The target was a type II toxin-antitoxin system RelE/ParE family toxin from the Chryseobacterium group.

Target sequence: MTKITWSVRAKKEIDKVYQYWTNHNESNIYSEKILDETLRMINLIRNQNKIGLKSSTKELRRVLILENFSLSYRTSTKEIRILSFFDNRQDPKKNKFN

Starting minibinder: SEEEDRANVRELKKLKREFARAVDEGAPPAEVRRRAKAIVKQGKYIMAVGGKAARRIAAKYILAFWFVLSTDFDNPDEARDLWNSVKSDLN

Predicted structure:
């Protein structure tokens, strides 16, 4: 079974997104949706390794969360490593991978 | 009220201490996940009823334990490594 792991960068990025929207909305409802949809997509990726769009960097894939966030990841036979989580409405060029 | 917020945050921290002890004692992955779910549930409760300070604390717990639930681990050693990687986020 392919394991899901998170980079330090991706953890920090989704934390920033969660905090931003919680503060902006004065409510956690949308922030929780972001987490719920992210987890749902991670489980889909585990079952279907090829569903994400290839990024400009080889061997990297990207999927959309709620139309507006990009989850970037790298796959191998035994691991799916989450590398970044980015709000696409801000600056697509900032979506860099570690 | 602030008294209710302090009690709810105290319960959240108690659940976290119990989680950490279970991990240190080698609890099986299913128990670790069950405990993480309970912490996320308490955190969401605080987000629904708490004031700004309590909600800020709860958000850190929700996200840290959401990472536990979103990451695979197959045995107690991997659970311990995972916990070590996220527990500093709760300081």
């Amino acid at each position: 079974m392919t394991k899901i792991t998170w980079s330090v960068r991706a953890k920090k990025e989704i934390d920033k997104v969660y905090q931003y929207w919680t503060n902006h909305n004065e409510s956690n409802i949308y922030s929780e949706k972001i987490l719920d949809e992210t987890l749902r997509m991670i489980n889909l990726i585990r079952n279907q390794n090829k569903i994400g769009l290839k990024s400009s960097t080889k061997e990297l894939r990207r999927v959309l969360i709620l139309e507006n966030f990009s989850l970037s990841y790298r796959t191998s036979t035994k691991e799916i490593r989450i590398l970044s989580f980015f709000d696409n409405r801000q600056d697509p060029k900032k979506n860099k991978f570690n | 009220s602030e008294e209710e917020d302090r009690a709810n945050v105290r319960e959240l921290k108690k659940l976290k201490r119990e989680f950490a002890r279970a991990v240190d004692e080698g609890a099986p992955p299913a128990e670790v996940r069950r405990r993480a779910k309970a912490i996320v549930k308490q955190g969401k409760y605080i987000m629904a009823v708490g004031g700004k300070a309590a909600r800020r604390i709860a958000a850190k717990y929700i996200l840290a334990f959401w990472f536990v639930l979103s990451t695979d681990f197959d045995n107690p050693d991997e659970a311990r490594d995972l916990w070590n990687s996220v527990k500093s986020d709760l300081n």

All structures and outcomes reflect computed predictions of the interface rather than laboratory measurements.

The first mutant, K44→F with W66→V, was predicted to be severely damaging relative to the starting design. W66, on binder helix 3, had rested against target W6, I14, L35, T38 and L39, while K44 only grazed target E32 and D36. The mutant could not be placed reliably on the target. Valine is probably too small to cover that largely hydrophobic patch, although its effect was not isolated.

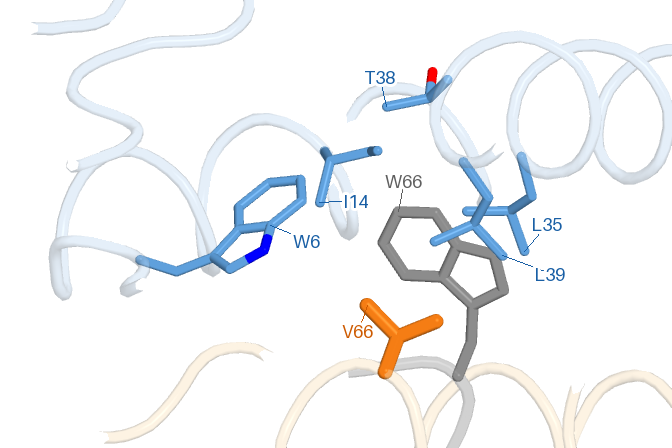
W66→V beside target W6, I14, L35, T38 and L39, with the old side chain gray, the new one orange and target residues blue. Throughout, dashed lines are the polar contacts of just the one model drawn; the text follows the consensus of the predictions, so the two can differ.

Combining L63→D with E78→Q was also predicted to be highly damaging, and no dependable complex emerged. Binder L63 had lain against target D15 and L35, and E78 had formed a salt bridge with target K3. Aspartate would bring a like charge close to D15, while neutral glutamine would give up the ion pair.

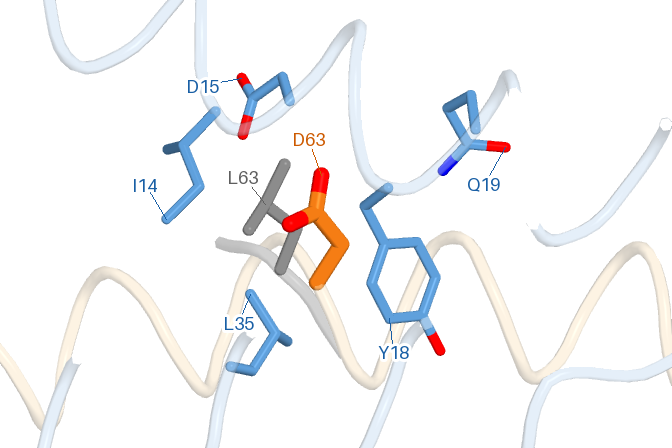
L63→D among target I14, D15, Y18, Q19 and L35.

Heavy damage was predicted for F67→Y, S70→E and S85→D together. In the starting design, F67 contacted target W6, K11 and I14, while S70 and S85 hydrogen-bonded to target W6 and K11, respectively. The mutant's placement was uncertain, but a new hydroxyl and a carboxylate may be costly to bury near W6.

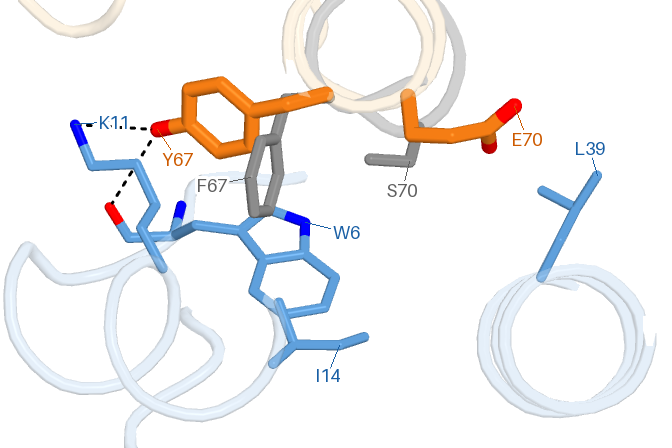
F67→Y and S70→E near target W6, K11, I14 and L39.

K44→R with D89→L was predicted to be advantageous. On binder helix 2, arginine turned a glancing contact with target E32 into a salt bridge. On helix 4, leucine settled against target D15, which the aspartate had not engaged and may have repelled. Binder V86 also gained contact with target K11, though W66 lost target L39 and S85 lost its hydrogen bond. Both changes were carried forward, making this the working design.

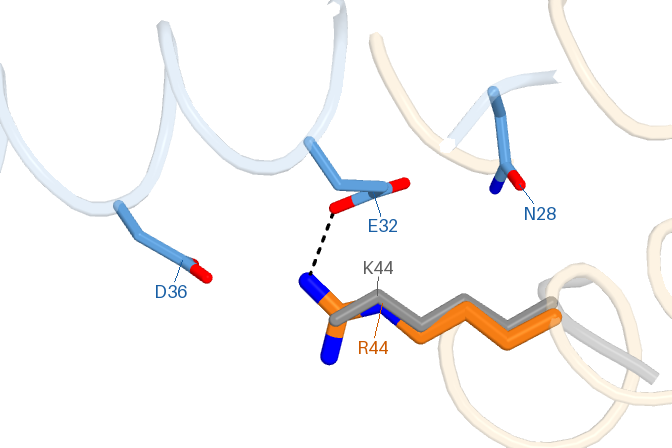
K44→R alongside target N28, E32 and D36.

Against that design, R44→N, K52→H, I62→W and W66→L were predicted to be strongly damaging, with no credible binding arrangement. R44 and K52 had formed salt bridges with target E32 and E26, respectively, and W66 had covered target W6, I14 and L35. Losing these charges and the large ring could account for the result, as could added bulk at the lightly engaged binder position 62.

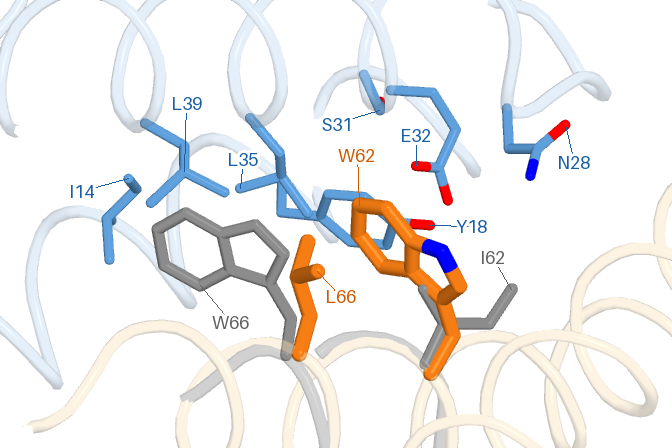
W66→L and I62→W, overlaid on the earlier design's pose, near target I14, Y18, E32, L35 and L39.

The pair I62→W and W66→M was likewise predicted to do severe damage, leaving the binder's position unresolved. I62 had only skimmed target Y18, N28 and E32. Methionine is hydrophobic but lacks the broad, flat face that W66 presented to target W6, I14 and L35, and a tryptophan one helical turn away apparently offered no substitute.

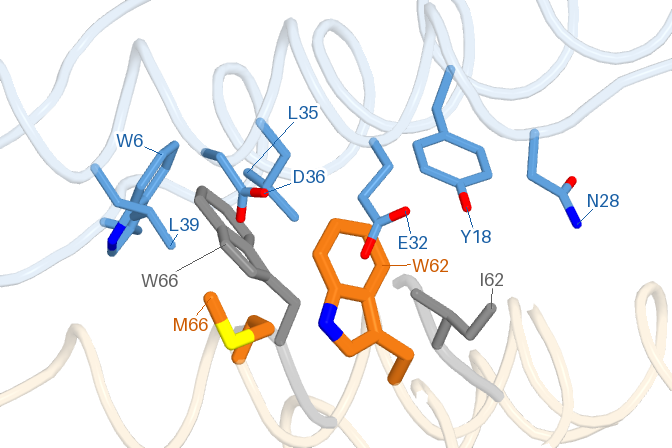
W66→M and I62→W with target W6, Y18, N28, E32 and L35.

A mutant carrying L63→N, W66→S, S70→W and S85→F was predicted to be very damaging. The binder moved to another surface, where N63 met target M41, V63 and L64, W70 met target R61 and V63, and F85 met target Q48 and I51. S66 had no stable partner, and binder D72 lost its hydrogen bonds to the backbone of target I4. Making two hydrophobic helix 3 residues polar may have removed the preference for the original site.

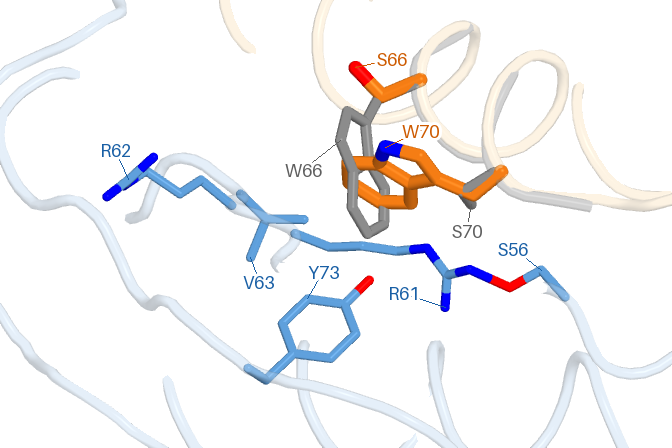
S70→W and W66→S near target S56, R61, R62, V63 and Y73, with the old binder overlaid on the new pose.

The prediction for I62→F, T71→L and E78→Y was damaging. Each new side chain found target partners: Y18, E32 and L35 for F62, I4 for L71, and K3 and I4 for Y78. However, the binder shifted, the E78 salt bridge disappeared, and D72 again lost its hydrogen bonds to target I4. The added packing seemingly did not repay the polar interactions lost along the target strand.

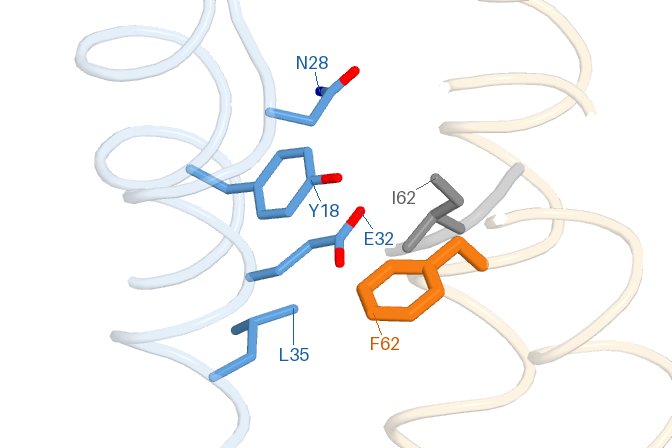
I62→F next to target Y18, N28, E32 and L35.

K60→L with I62→R was predicted to be tolerated, with no net gain, and neither change was kept. Binder position 60 gave up only a faint contact with target Q19. R62 formed salt bridges with target E32 and D36, and R44 also reached D36. These extra ion pairs may have added little because water competes for exposed charges.

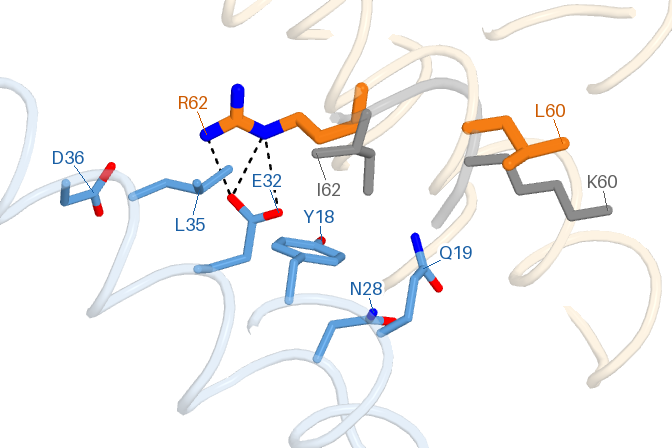
I62→R and K60→L around target Y18, Q19, E32 and D36.

Together, L63→V, S70→A, D74→L and L89→A were predicted to be highly advantageous, and this mutant became the working design. V63 kept target D15 and Y18 while releasing L35. A70 packed against target W6 and hydrogen-bonded to it through the backbone, and binder I62 and R44 gained packing against target Y18 and E32, respectively. L74 retained contact with target K3 without the salt bridge, and A89 no longer held target D15. Smaller side chains may have let helix 3 seat more closely, but no single change could be credited.

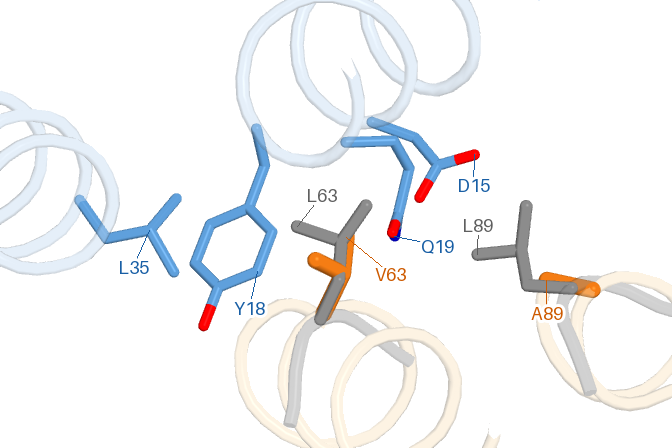
L63→V and L89→A beside target D15, Y18, Q19 and L35.

A59→F, W66→I, T71→F and D72→E proved severely damaging in the prediction, which yielded no trustworthy complex. A59 had sat against target Y18, T71 had brushed the target strand, and D72 had both bonded to that strand and paired with target R46. Crowding by the phenylalanines, loss of the W66 ring and the longer acid were all plausible causes.

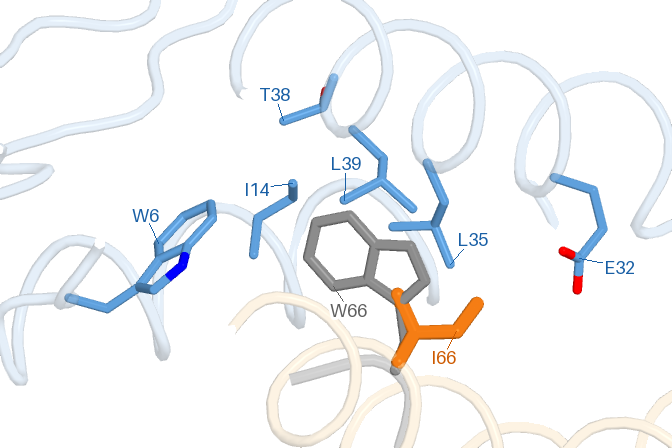
W66→I, overlaid on the earlier design's pose, among target W6, I14, L35, T38 and L39.

The next mutant, I62→F, W66→F, D72→N and L74→D, was predicted to be strongly damaging. F66 touched the same target residues as tryptophan, and F62 added target E32 and L35, but the binder shifted. N72 exchanged the hydrogen bonds to target I4 for one to T2, and the salt bridge with target R46 for a hydrogen bond. D74 merely grazed target M1. This suggested that the binder loop had slipped out of register with the target strand.

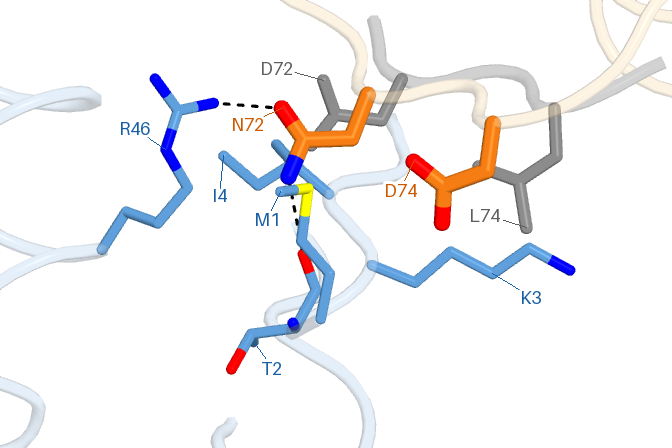
D72→N and L74→D with target M1, T2, K3, I4 and R46.

Introducing F67→I, L74→D and A89→L was predicted to be advantageous, and all three entered the working design. I67 kept target K11 and I14 but no longer reached W6. D74 regained its salt bridge with target K3, and L89 again lay against target D15. The restored contacts may explain the gain, which would suggest that the earlier changes at 74 and 89 had been passengers, although I67 could also have contributed.

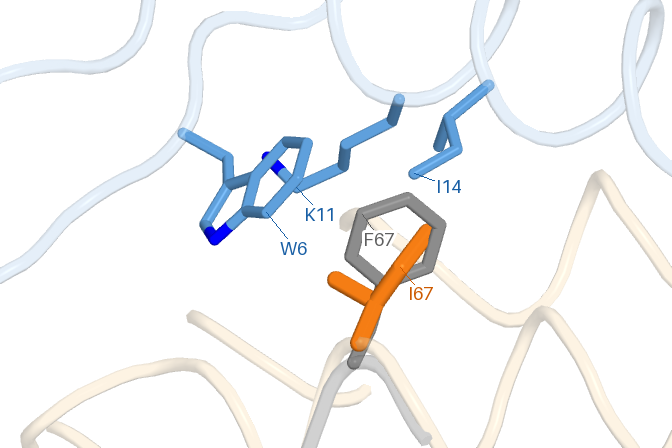
F67→I facing target W6, K11 and I14.

Major damage was predicted for K52→L, A59→Y, I62→K and E78→W. A59 had fitted against target Y18 with a backbone hydrogen bond to target Q19, whereas tyrosine only skimmed that surface, perhaps for lack of room. K62 paired with target E32 as R44 lost it, so one salt bridge simply replaced another. W78 touched target K3 but could not complement its charge, and L52 had no lasting contact.

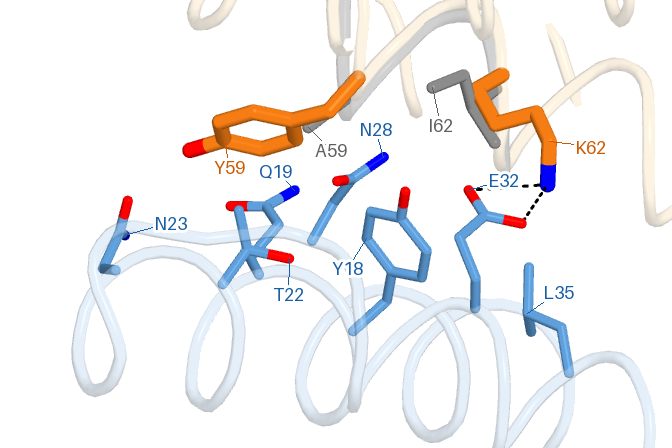
I62→K and A59→Y near target Y18, Q19, T22, N23 and E32.

K52→A, A59→R, W66→F and D72→N were also predicted to be highly damaging. In a shifted complex, R59 contacted target T22 instead of Y18 and Q19, F66 missed target I14, and neither A52 nor N72 had a steady partner. Binder A70 lost its hydrogen bond and D74 its salt bridge. Both mutants combining F66 with N72 thus displaced the binder, though the roles of those two changes could not be separated.

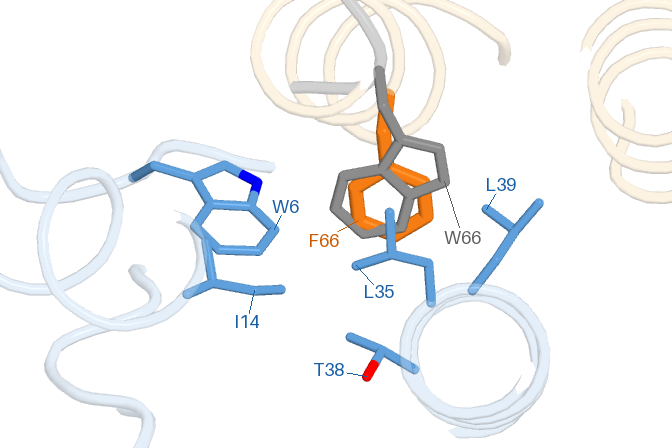
W66→F amid target W6, I14, L35, T38 and L39.

With A70→M, T71→I and S85→K, the predicted effect was damaging. M70 gave up alanine's contacts with target W6 and reached target L39, which binder W66 lost. I71 picked up packing against W6, but K85 forfeited the serine's hydrogen bond to target K11. Methionine may have intruded on the tryptophan's space, and lysine put a like charge near K11.

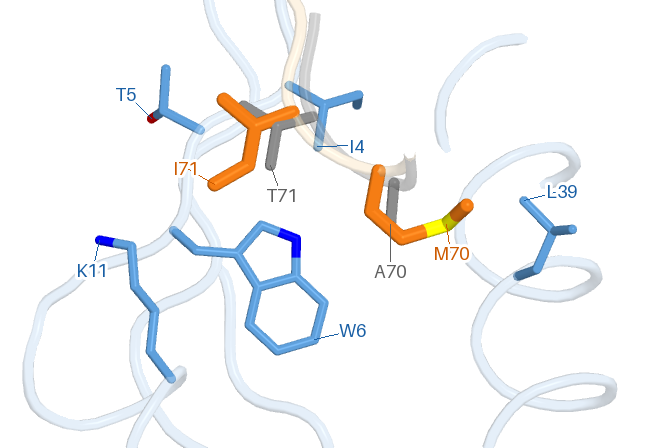
A70→M and T71→I beside target I4, T5, W6, K11 and L39.

V63→Y, D72→E and L89→D were predicted to be severely damaging. Y63 contacted target K11 and D15 but left Y18, while binder A59 lost target Y18 and Q19 and I67 lost target I14, consistent with a bulky ring prying helix 3 away. E72 kept the backbone pairing with target I4 and the salt bridge with target R46, but not the side-chain hydrogen bond to I4. D89 lost contact with target D15, possibly through repulsion.

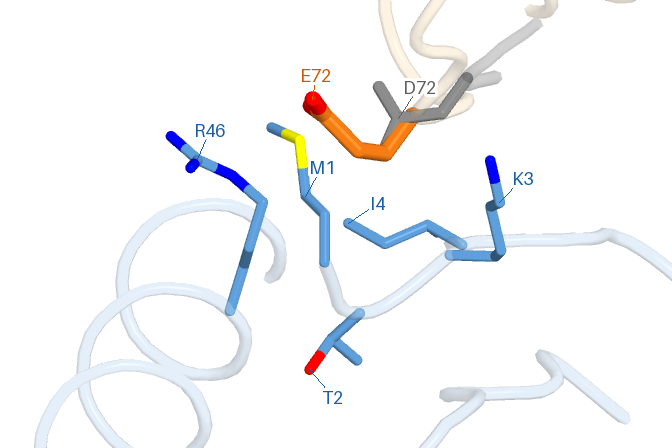
D72→E alongside target M1, T2, K3, I4 and R46.

The best design overall was the mutant made with F67→I, L74→D and A89→L. Its net changes from the start were K44→R, L63→V, F67→I, S70→A and D89→L, which together were predicted to be highly advantageous and gave a confidently modelled interface.

Final sequence: SEEEDRANVRELKKLKREFARAVDEGAPPAEVRRRAKAIVKQGRYIMAVGGKAARRIAAKYIVAFWIVLATDFDNPDEARDLWNSVKSLLN

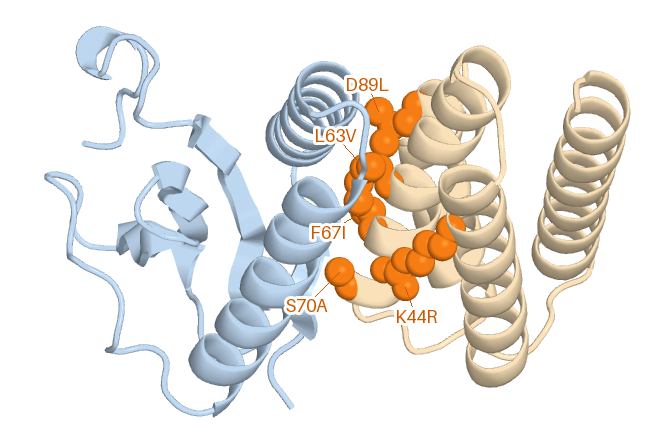
The whole final complex, with the target pale blue, the binder pale orange and side chains that differ from the start as orange spheres.

The predictions favored a binder whose helix 3 laid W66 across target W6, I14, L35, T38 and L39, flanked by compact nonpolar residues: A59, I62 and V63 at target Y18, I67 at target K11 and I14, and A70 at target W6. In the following loop, aspartate suited position 72, where it both hydrogen-bonded to the backbone of target I4 and paired with target R46. Around this core, the preferred binder offered R44 to target E32, the acids D74 and E78 to target K3, a small polar S85 to target K11 and a nonpolar L89 to target D15.

The predictions disfavored replacing W66 or D72, adding bulk at binder positions 59, 63 or 70, and placing acids near target D15, while aromatic or basic residues at position 62 brought no evident benefit. Because every mutant combined changes, these preferences are inferences. Overall, the models favored keeping helix 3 closely seated and the loop paired with the target strand over adding contacts through larger side chains.